Target, a prevent-host-death family protein from Mycobacterium (possibly one domain of it): MRRRDAEDLVLITASRAAQQREAASATSRLFVAMMQHGRGARDLVTEALPDAFPWVAFLSQEEVHEFVDELVATMRAADSIDNPVPVAQVIESWRHTAEVLADPELAAVLAAPSDGDYGRVPPPE

Starting binder, a 121-residue nanobody: QVQLVESGGGLVQAGGSLRLSCAASGYTFNFVFMGWFRQAPGKEREGVAAMLFASSRELYADSVKGRFTISRDKGKNTVYLQMDSLKPEDTATYYCAAGSTHGGKIEGFHWGQGTQVTVSS

Predicted starting complex, target first:
């Protein structure tokens, strides 16, 4: 039985897929090179990061630095195997973290019952 | 598919220590957090501690801050709860839980079967 709610598929030509991979690879290589060789590049990227990823506003400054470090390392590794998927996964994982931190109801459920009613942990089924 | 297996519970004297562990198996790629909840007889289940996977930020209930420490093995989807200075009030069944995403939202909690912690005076 085919799962219709799992993932949608996109049909593209092999040459179009190769062009998309090369564009992503070139962008990643440039970014990694800037981070390795540019004086103050990390500070500049960290300062500009909310323009690309507005949700980093919910992260601590320390977490933003961790995100940038993981992003750079993952871009380098992903490019070495010609596979950009891990980069998207890192970005998505950090976005979900920001979503948890931004939702006081979820944060309260995870940490403790509190003075307020932020919802309840569901009982096990 | 996904299974959480707790271990490390038991009977301990007040002021003592226990370390709980929770190993996750199956498809764990979409986990956002893992953590510990507890339920004492006649009480509602409450959150104890949790760790966010991307940042490794630790969240604690006020009642356990300074006494309990959550940690994880970065090479595995395994989290630990070090429980020090235990009090009789900490007596409960402790459940491991994990939150996962679907379609970009947190939509599922996975639960272990629980491990009993009993703190005698």
């Amino acid at each position: 039985m085919r799962r219709r709610d799992a993932e949608d598929l996109v049909l593209i030509t092999a040459s179009r897929a190769a062009q998309q991979r090369e564009a992503a690879s070139a962008t990643s290589r440039l970014f990694v090179a800037m981070m390795q060789h540019g004086r103050g590049a990390r500070d500049l990227v960290t300062e500009a990061l909310p323009d690309a990823f507005p949700w980093v506003a919910f992260l601590s400054q320390e977490e933003v630095h961790e995100f940038v470090d993981e992003l750079v390392a993952t871009m380098r590794a992903a490019d070495s195997i010609d596979n950009p998927v891990p980069v998207a996964q890192v970005i998505e994982s950090w976005r979900h973290t920001a979503e948890v931190l931004a939702d006081p109801e979820l944060a309260a459920v995870l940490a403790a019952p509190s003075d307020g009613d932020y919802g309840r942990v569901p009982p096990p089924e | 598919q996904v299974q959480l297996v707790e271990s490390g519970g038991g009977l301990v004297q007040a002021g003592g220590s226990l370390r709980l562990s929770c190993a996750a198996s199956g498809y764990t790629f979409n986990f956002v957090f893992m953590g510990w909840f507890r339920q004492a007889p006649g009480k509602e289940r409450e959150g104890v501690a949790a760790m966010l996977f991307a940042s490794s930020r630790e969240l604690y209930a006020d009642s356990v801050k300074g006494r309990f420490t959550i940690s994880r093995d970065k090479g595995k989807n395994t989290v630990y709860l070090q429980m020090d200075s235990l009090k009789p009030e900490d007596t409960a069944t402790y459940y491991c839980a994990a939150g996962s995403t679907h379609g970009g939202k947190i939509e599922g909690f996975h639960w272990g079967q629980g491990t009993q912690v009993t703190v005698s005076s």

Numbering runs sequentially along each chain rather than following an antibody scheme. The site is largely helical, taking in target E63, the stretch from E92 to L101, and V109 and L110. The binder's CDR2 lies against target E63, S93, W94, T97, V100 and L101, while CDR1 and CDR3 both reach target H96. Binder F33, F37, A50 and L59 gather around target L110, and the framework also meets the target's C-terminal tail.

Every structure and every effect on binding here is a computational prediction, not a measurement. Each variant is built on the parent, meaning the best design so far.

The first variant is F33W+S55K. Binder F33 rests on target L110, while S55, in CDR2, hydrogen-bonds to target E63 and packs against E63 and W94. The prediction is a large regression from the parent. No reliable pose emerges, so the new contacts are unknown. Both side chains grow, and either might crowd the interface.

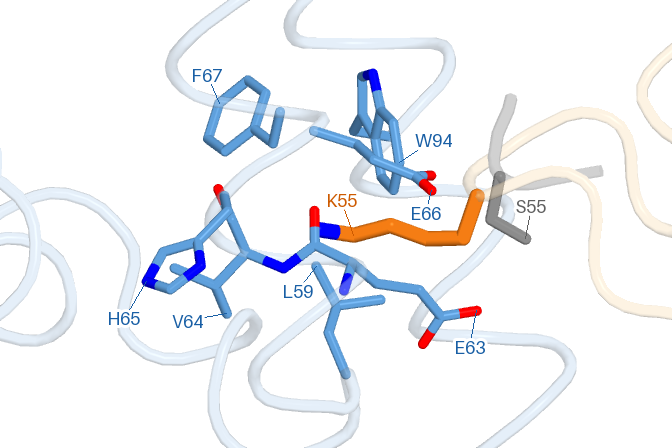
S55K laid onto the parent's pose near target E63 and W94, with the old side chain gray, the new one orange and target residues blue. Dashes in these pictures mark polar contacts in a single prediction; some don't hold up in repeat predictions, and the text doesn't count them.

In F29W+R57T, binder F29 only grazes target Q89, whereas R57 forms a salt bridge with target E63 and lies against L101. Relative to the parent, this variant is predicted to bind about the same. W29 still grazes Q89, T57 hydrogen-bonds to E63, and binder T101 loses its contact with target H96. A neutral hydrogen-bond donor can apparently stand in for the charge at 57.

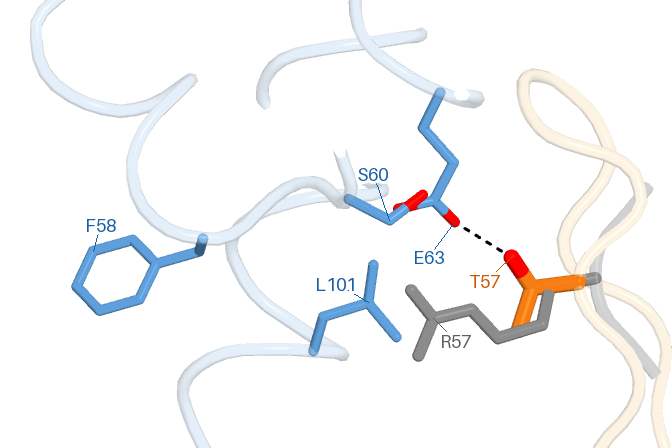
R57T with target S60, E63 and L101.

F29Y+F33L changes two CDR1 residues, one brushing target Q89 and the other packed on target L110. Adding these mutations should leave predicted binding much as it is. Y29 makes no steady contact, L33 just reaches target V109, and the pose shifts. Binder G47 gains a backbone hydrogen bond to target L110 as binder A61 loses one to target A111, and packing is traded too, so gains may offset losses.

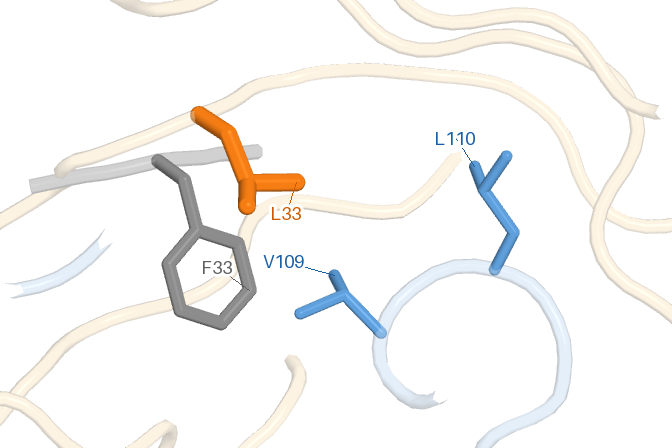
F33L with target V109 and L110.

S55N+R57G replaces both binder residues that bond to target E63. The model calls this a large step down from the parent and cannot place the binder with confidence. Glycine has no side chain to offer E63, and asparagine is bulkier than serine, so either could be responsible.

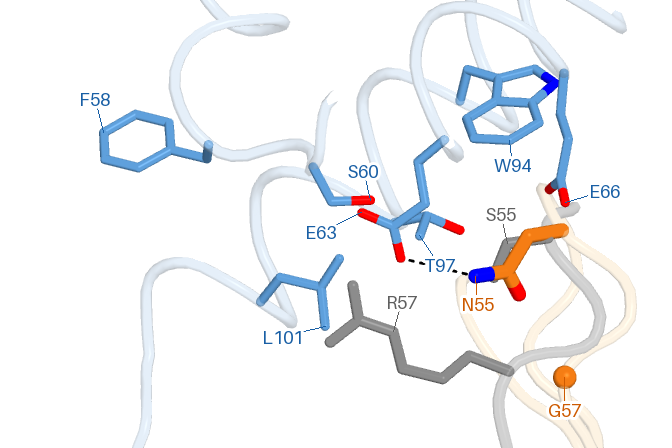
S55N+R57G with target E63, W94, T97 and L101.

F29S+H102K alters binder residues that lightly touch target Q89 and D5, respectively. Compared with the parent, it is expected to bind similarly. Neither new residue holds a steady contact. Elsewhere, binder S56 gains a hydrogen bond to target E66, and binder E46 leaves target P113. Both mutated positions seem peripheral.

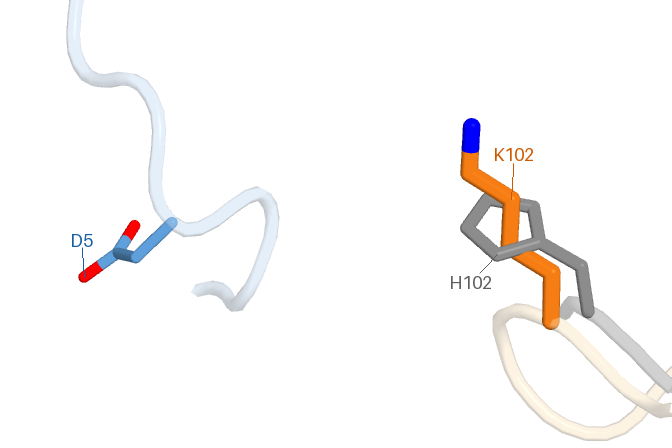
H102K with target D5.

In A50G+S55V, binder A50 packs against target L110, and S55 sits by target E63 and W94. These mutations should make predicted binding far weaker. The model settles on no trustworthy pose. Glycine removes a packing methyl group and valine removes the hydroxyl that bonds to E63, but their effects cannot be separated.

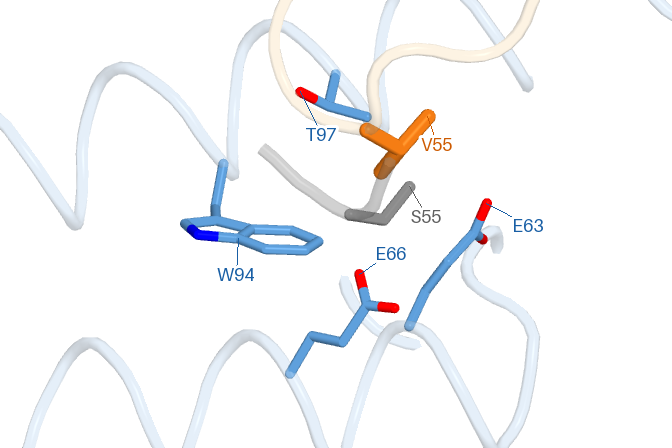
S55V with target E63, E66, W94 and T97.

F109Y adds a hydroxyl to a CDR3 residue with no steady target contact. The computed result is essentially no change from the parent. Y109 skims target L106, V109, R120 and P122, probably too lightly to matter. Binder V32 picks up target V100, while binder A61 loses its backbone hydrogen bond.

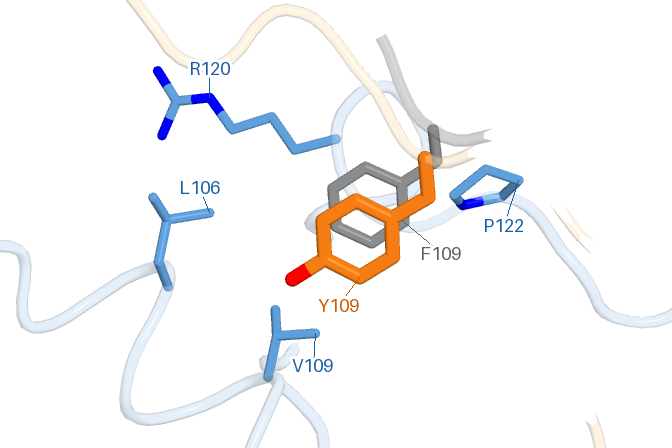
F109Y with target L106, V109, R120 and P122.

S55D alone replaces the serine that hydrogen-bonds to target E63 and packs on W94. Relative to the parent, it is predicted to bind far worse, with no dependable pose. Here the loss belongs to one mutation. Aspartate cannot normally donate that hydrogen bond, and it would probably put a negative charge beside the glutamate.

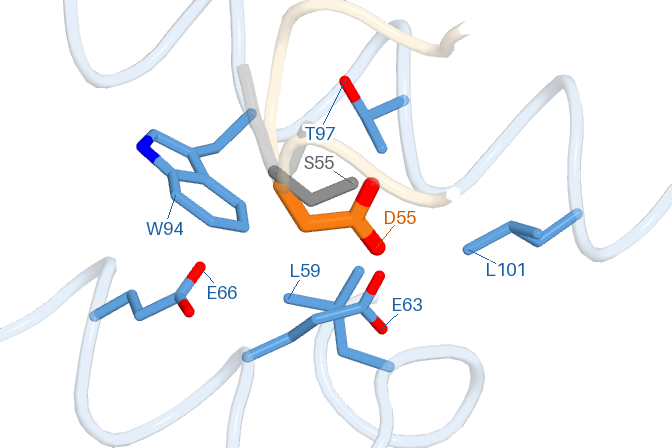
S55D laid onto the parent's pose near target E63, E66 and W94.

G99L+F109Y changes two CDR3 residues, neither in steady contact with the target. Adding the pair is expected to make binding tighter, and it becomes the parent. Binder L99 brushes target V100, Y109 hydrogen-bonds to target D103, and binder G104 gains a backbone hydrogen bond to target H96. Binder L52 loses target V100, and A61 loses its backbone bond. Since F109Y alone was neutral, G99L seems to be needed, perhaps to reposition the loop, though it may rely on the tyrosine.

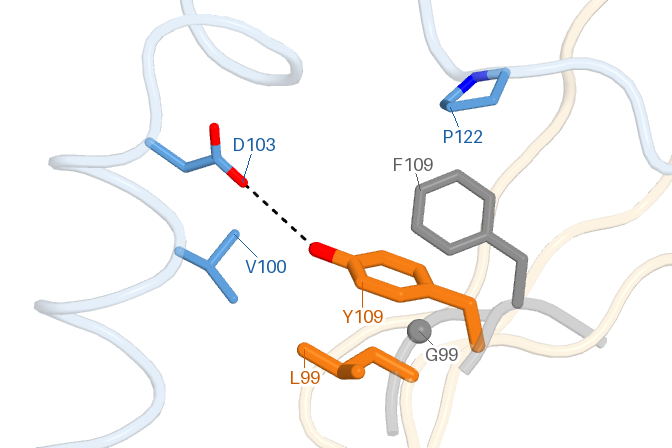
G99L+F109Y with target V100, D103 and P122.

S55T+G104E replaces the binder serine at target E63 and the glycine whose backbone now bonds to target H96. The prediction is a steep drop from the parent, without a credible pose. Threonine keeps a hydroxyl, but its extra methyl may not fit. Alternatively, the loop may need glycine's flexibility at 104.

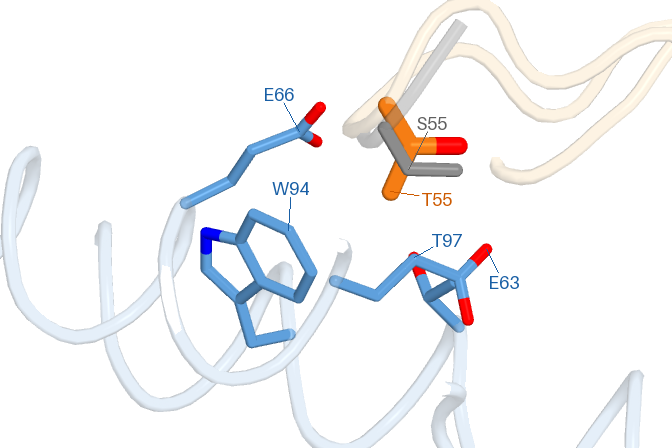
S55T with target E63, E66, W94 and T97.

For F33E+R57K, note that binder F33 packs on target V100 in this parent, while R57 still pairs with target E63 and touches L101. Against the parent, the variant is predicted to bind much worse, and its placement is uncertain. Lysine keeps the charge and threonine was tolerated at 57, so suspicion falls on putting glutamate against a hydrophobic surface, though neither mutation is isolated.

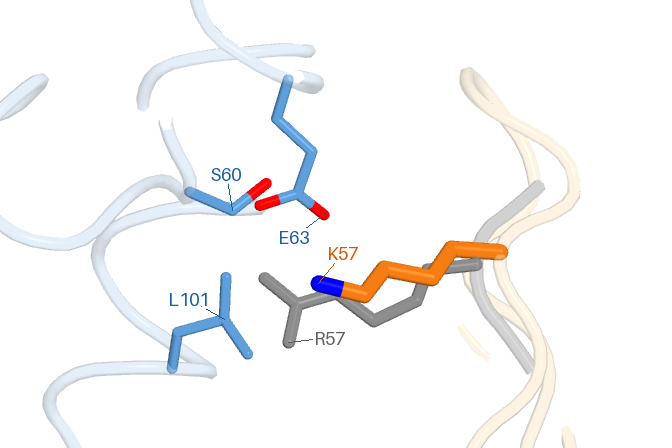
R57K laid onto the parent's pose near target S60, E63 and L101.

In L52R+Y109R, binder L52 lies on target T97 and L101, and Y109 hydrogen-bonds to target D103. Adding the two arginines is expected to weaken binding sharply. No convincing pose results. A long, charged side chain would suit the mostly nonpolar patch under 52 poorly, although the change at 109 may contribute.

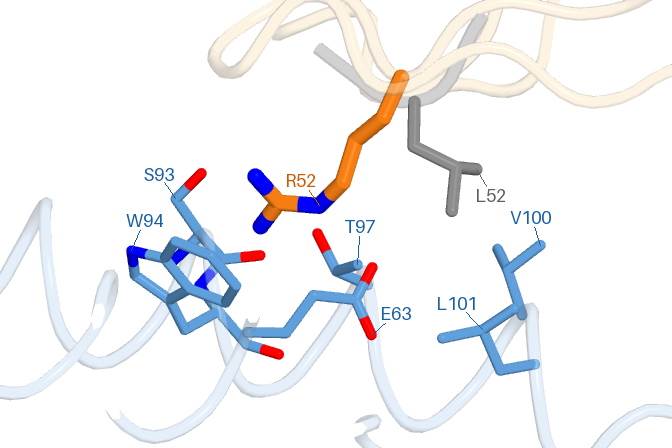
L52R laid onto the parent's pose near target T97, V100 and L101.

S55D+G104K again changes the binder's hydrogen-bond partners for target E63 and H96. The model predicts a large regression and offers no reliable pose. S55D did as much alone in the earlier parent, so this says little about lysine at 104.

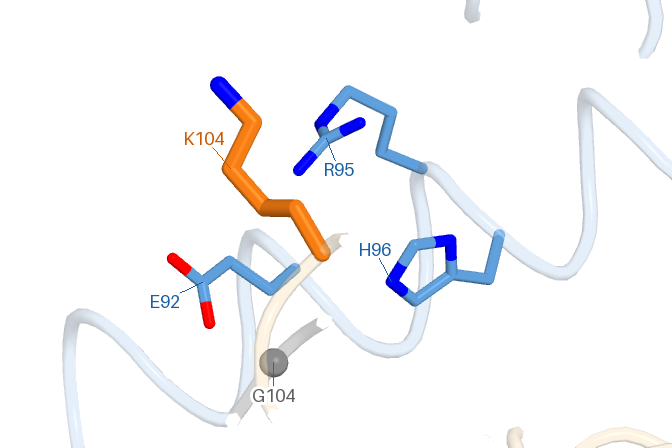
G104K laid onto the parent's pose near target E92, R95 and H96.

T101S removes a methyl group from a CDR3 residue packed against target H96. Relative to the parent, predicted binding is about the same. The pose shifts, but S101 still rests on H96, suggesting that the methyl is dispensable.

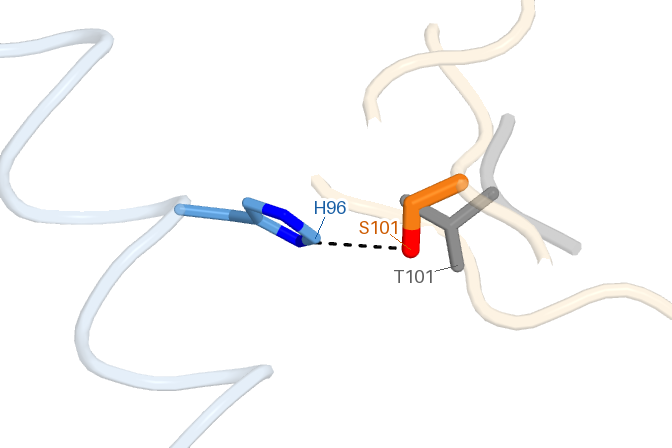
T101S with target H96.

F33L+T101S shrinks the binder residues that pack on target V100 and H96, respectively. Together they should make predicted binding tighter, and this variant becomes the parent. L33 has no steady contact, while S101 now hydrogen-bonds to H96 as well as packing on it. Binder L52 regains target V100, binder I106 reaches target E99, and the backbone bond from G104 moves to target R95. Because T101S alone was neutral, the smaller residue at 33 may let the loops settle differently. F33L was also part of a neutral variant earlier, so context seems to matter.

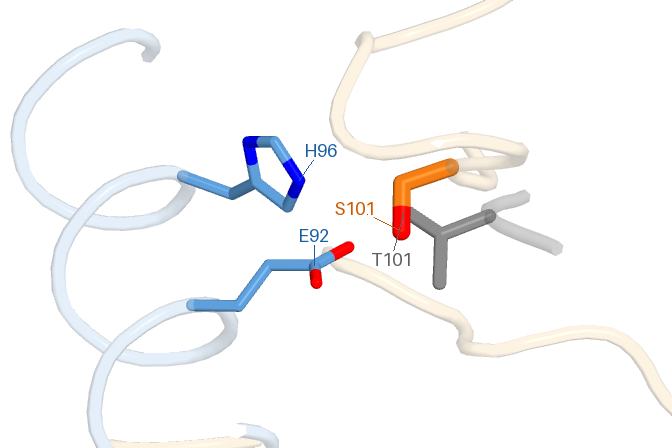
T101S with target E92 and H96.

F53I changes a CDR2 residue that makes no steady contact with the target. The computed result is an improvement on the parent, and the mutation is carried forward. I53 makes no steady contact either, so contacts do not explain the gain. An effect on the loop's shape, between L52 and A54, is one possibility.

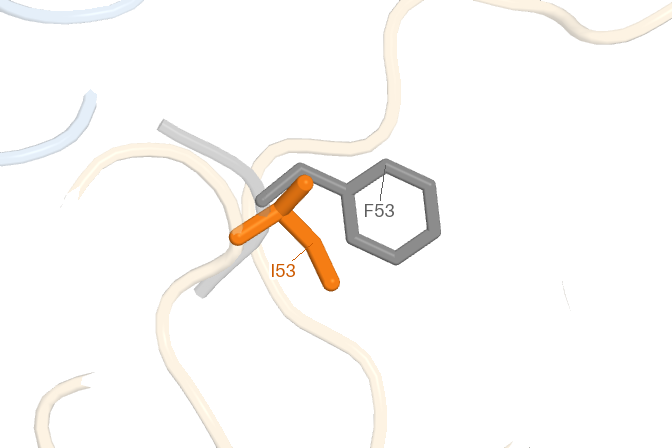
F53I, with no target residue close enough to be drawn.

In G103R+I106Q, binder G103 grazes target E7, and I106 packs against target H96 and E99. Compared with the parent, the variant is expected to bind far worse. The pose shifts, with R103 forming a salt bridge to target E7 and a backbone hydrogen bond to target E92. Q106 bonds to target D117 and packs on Y118, and binder F29 settles on target Q89, but G104 loses its bond to target R95. The new contacts apparently cannot make up for disturbing CDR3's hold on the helix.

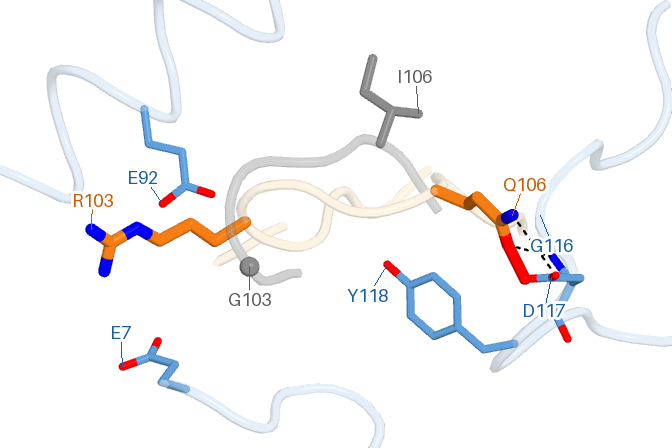
G103R+I106Q, with the parent laid onto the new pose, near target E7, E92, D117 and Y118.

S55K+H102N changes the binder serine at target E63 and W94 and a histidine that brushes target D5. Adding these mutations is expected to make binding much weaker, and no pose is well supported. Position 102 tolerated a change earlier, so lysine at 55 is the likelier cause, perhaps too large to fit despite its complementary charge.

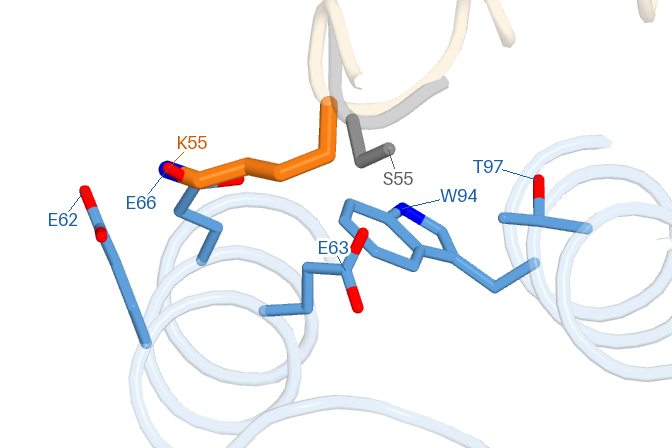
S55K laid onto the parent's pose near target E63, E66 and W94.

The best design overall carries F33L+F53I+G99L+T101S+F109Y. It is predicted to bind far better than the start, although its modelled interface is only moderately confident.

Its sequence: QVQLVESGGGLVQAGGSLRLSCAASGYTFNFVLMGWFRQAPGKEREGVAAMLIASSRELYADSVKGRFTISRDKGKNTVYLQMDSLKPEDTATYYCAALSSHGGKIEGYHWGQGTQVTVSS

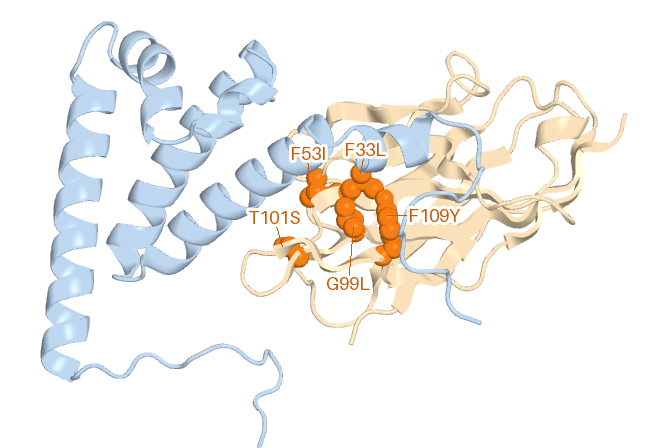
The final complex, with the target pale blue, the binder pale orange and side chains that differ from the start as orange spheres.

The predictions favor a binder anchored by CDR2, with serine at 55 against target E63 and W94. Every variant that replaces this serine fares far worse, though only aspartate is tested alone. Binder 57 appears to need a side chain that can bond to E63, such as arginine or threonine. Hydrophobic packing completes the core, with binder L52 on target T97, V100 and L101, binder A54 on target S93 and W94, and binder F37, A50 and L59 around target L110.

Along target R95, H96 and E99, the favored arrangement has a small hydroxyl side chain at binder 101, glycine at 104 and nonpolar residues at 32 and 106. Leucine at 33 and 99, isoleucine at 53 and tyrosine at 109 belong to the best design without making firm contacts in it, and may act through loop shape. Positions 29 and 102 look permissive.

The predictions argue against added bulk or negative charge at 55 and, less directly, against charged residues at 33 and 52. They also discourage trading CDR3's contacts on the helix for polar contacts with the target's terminal segments.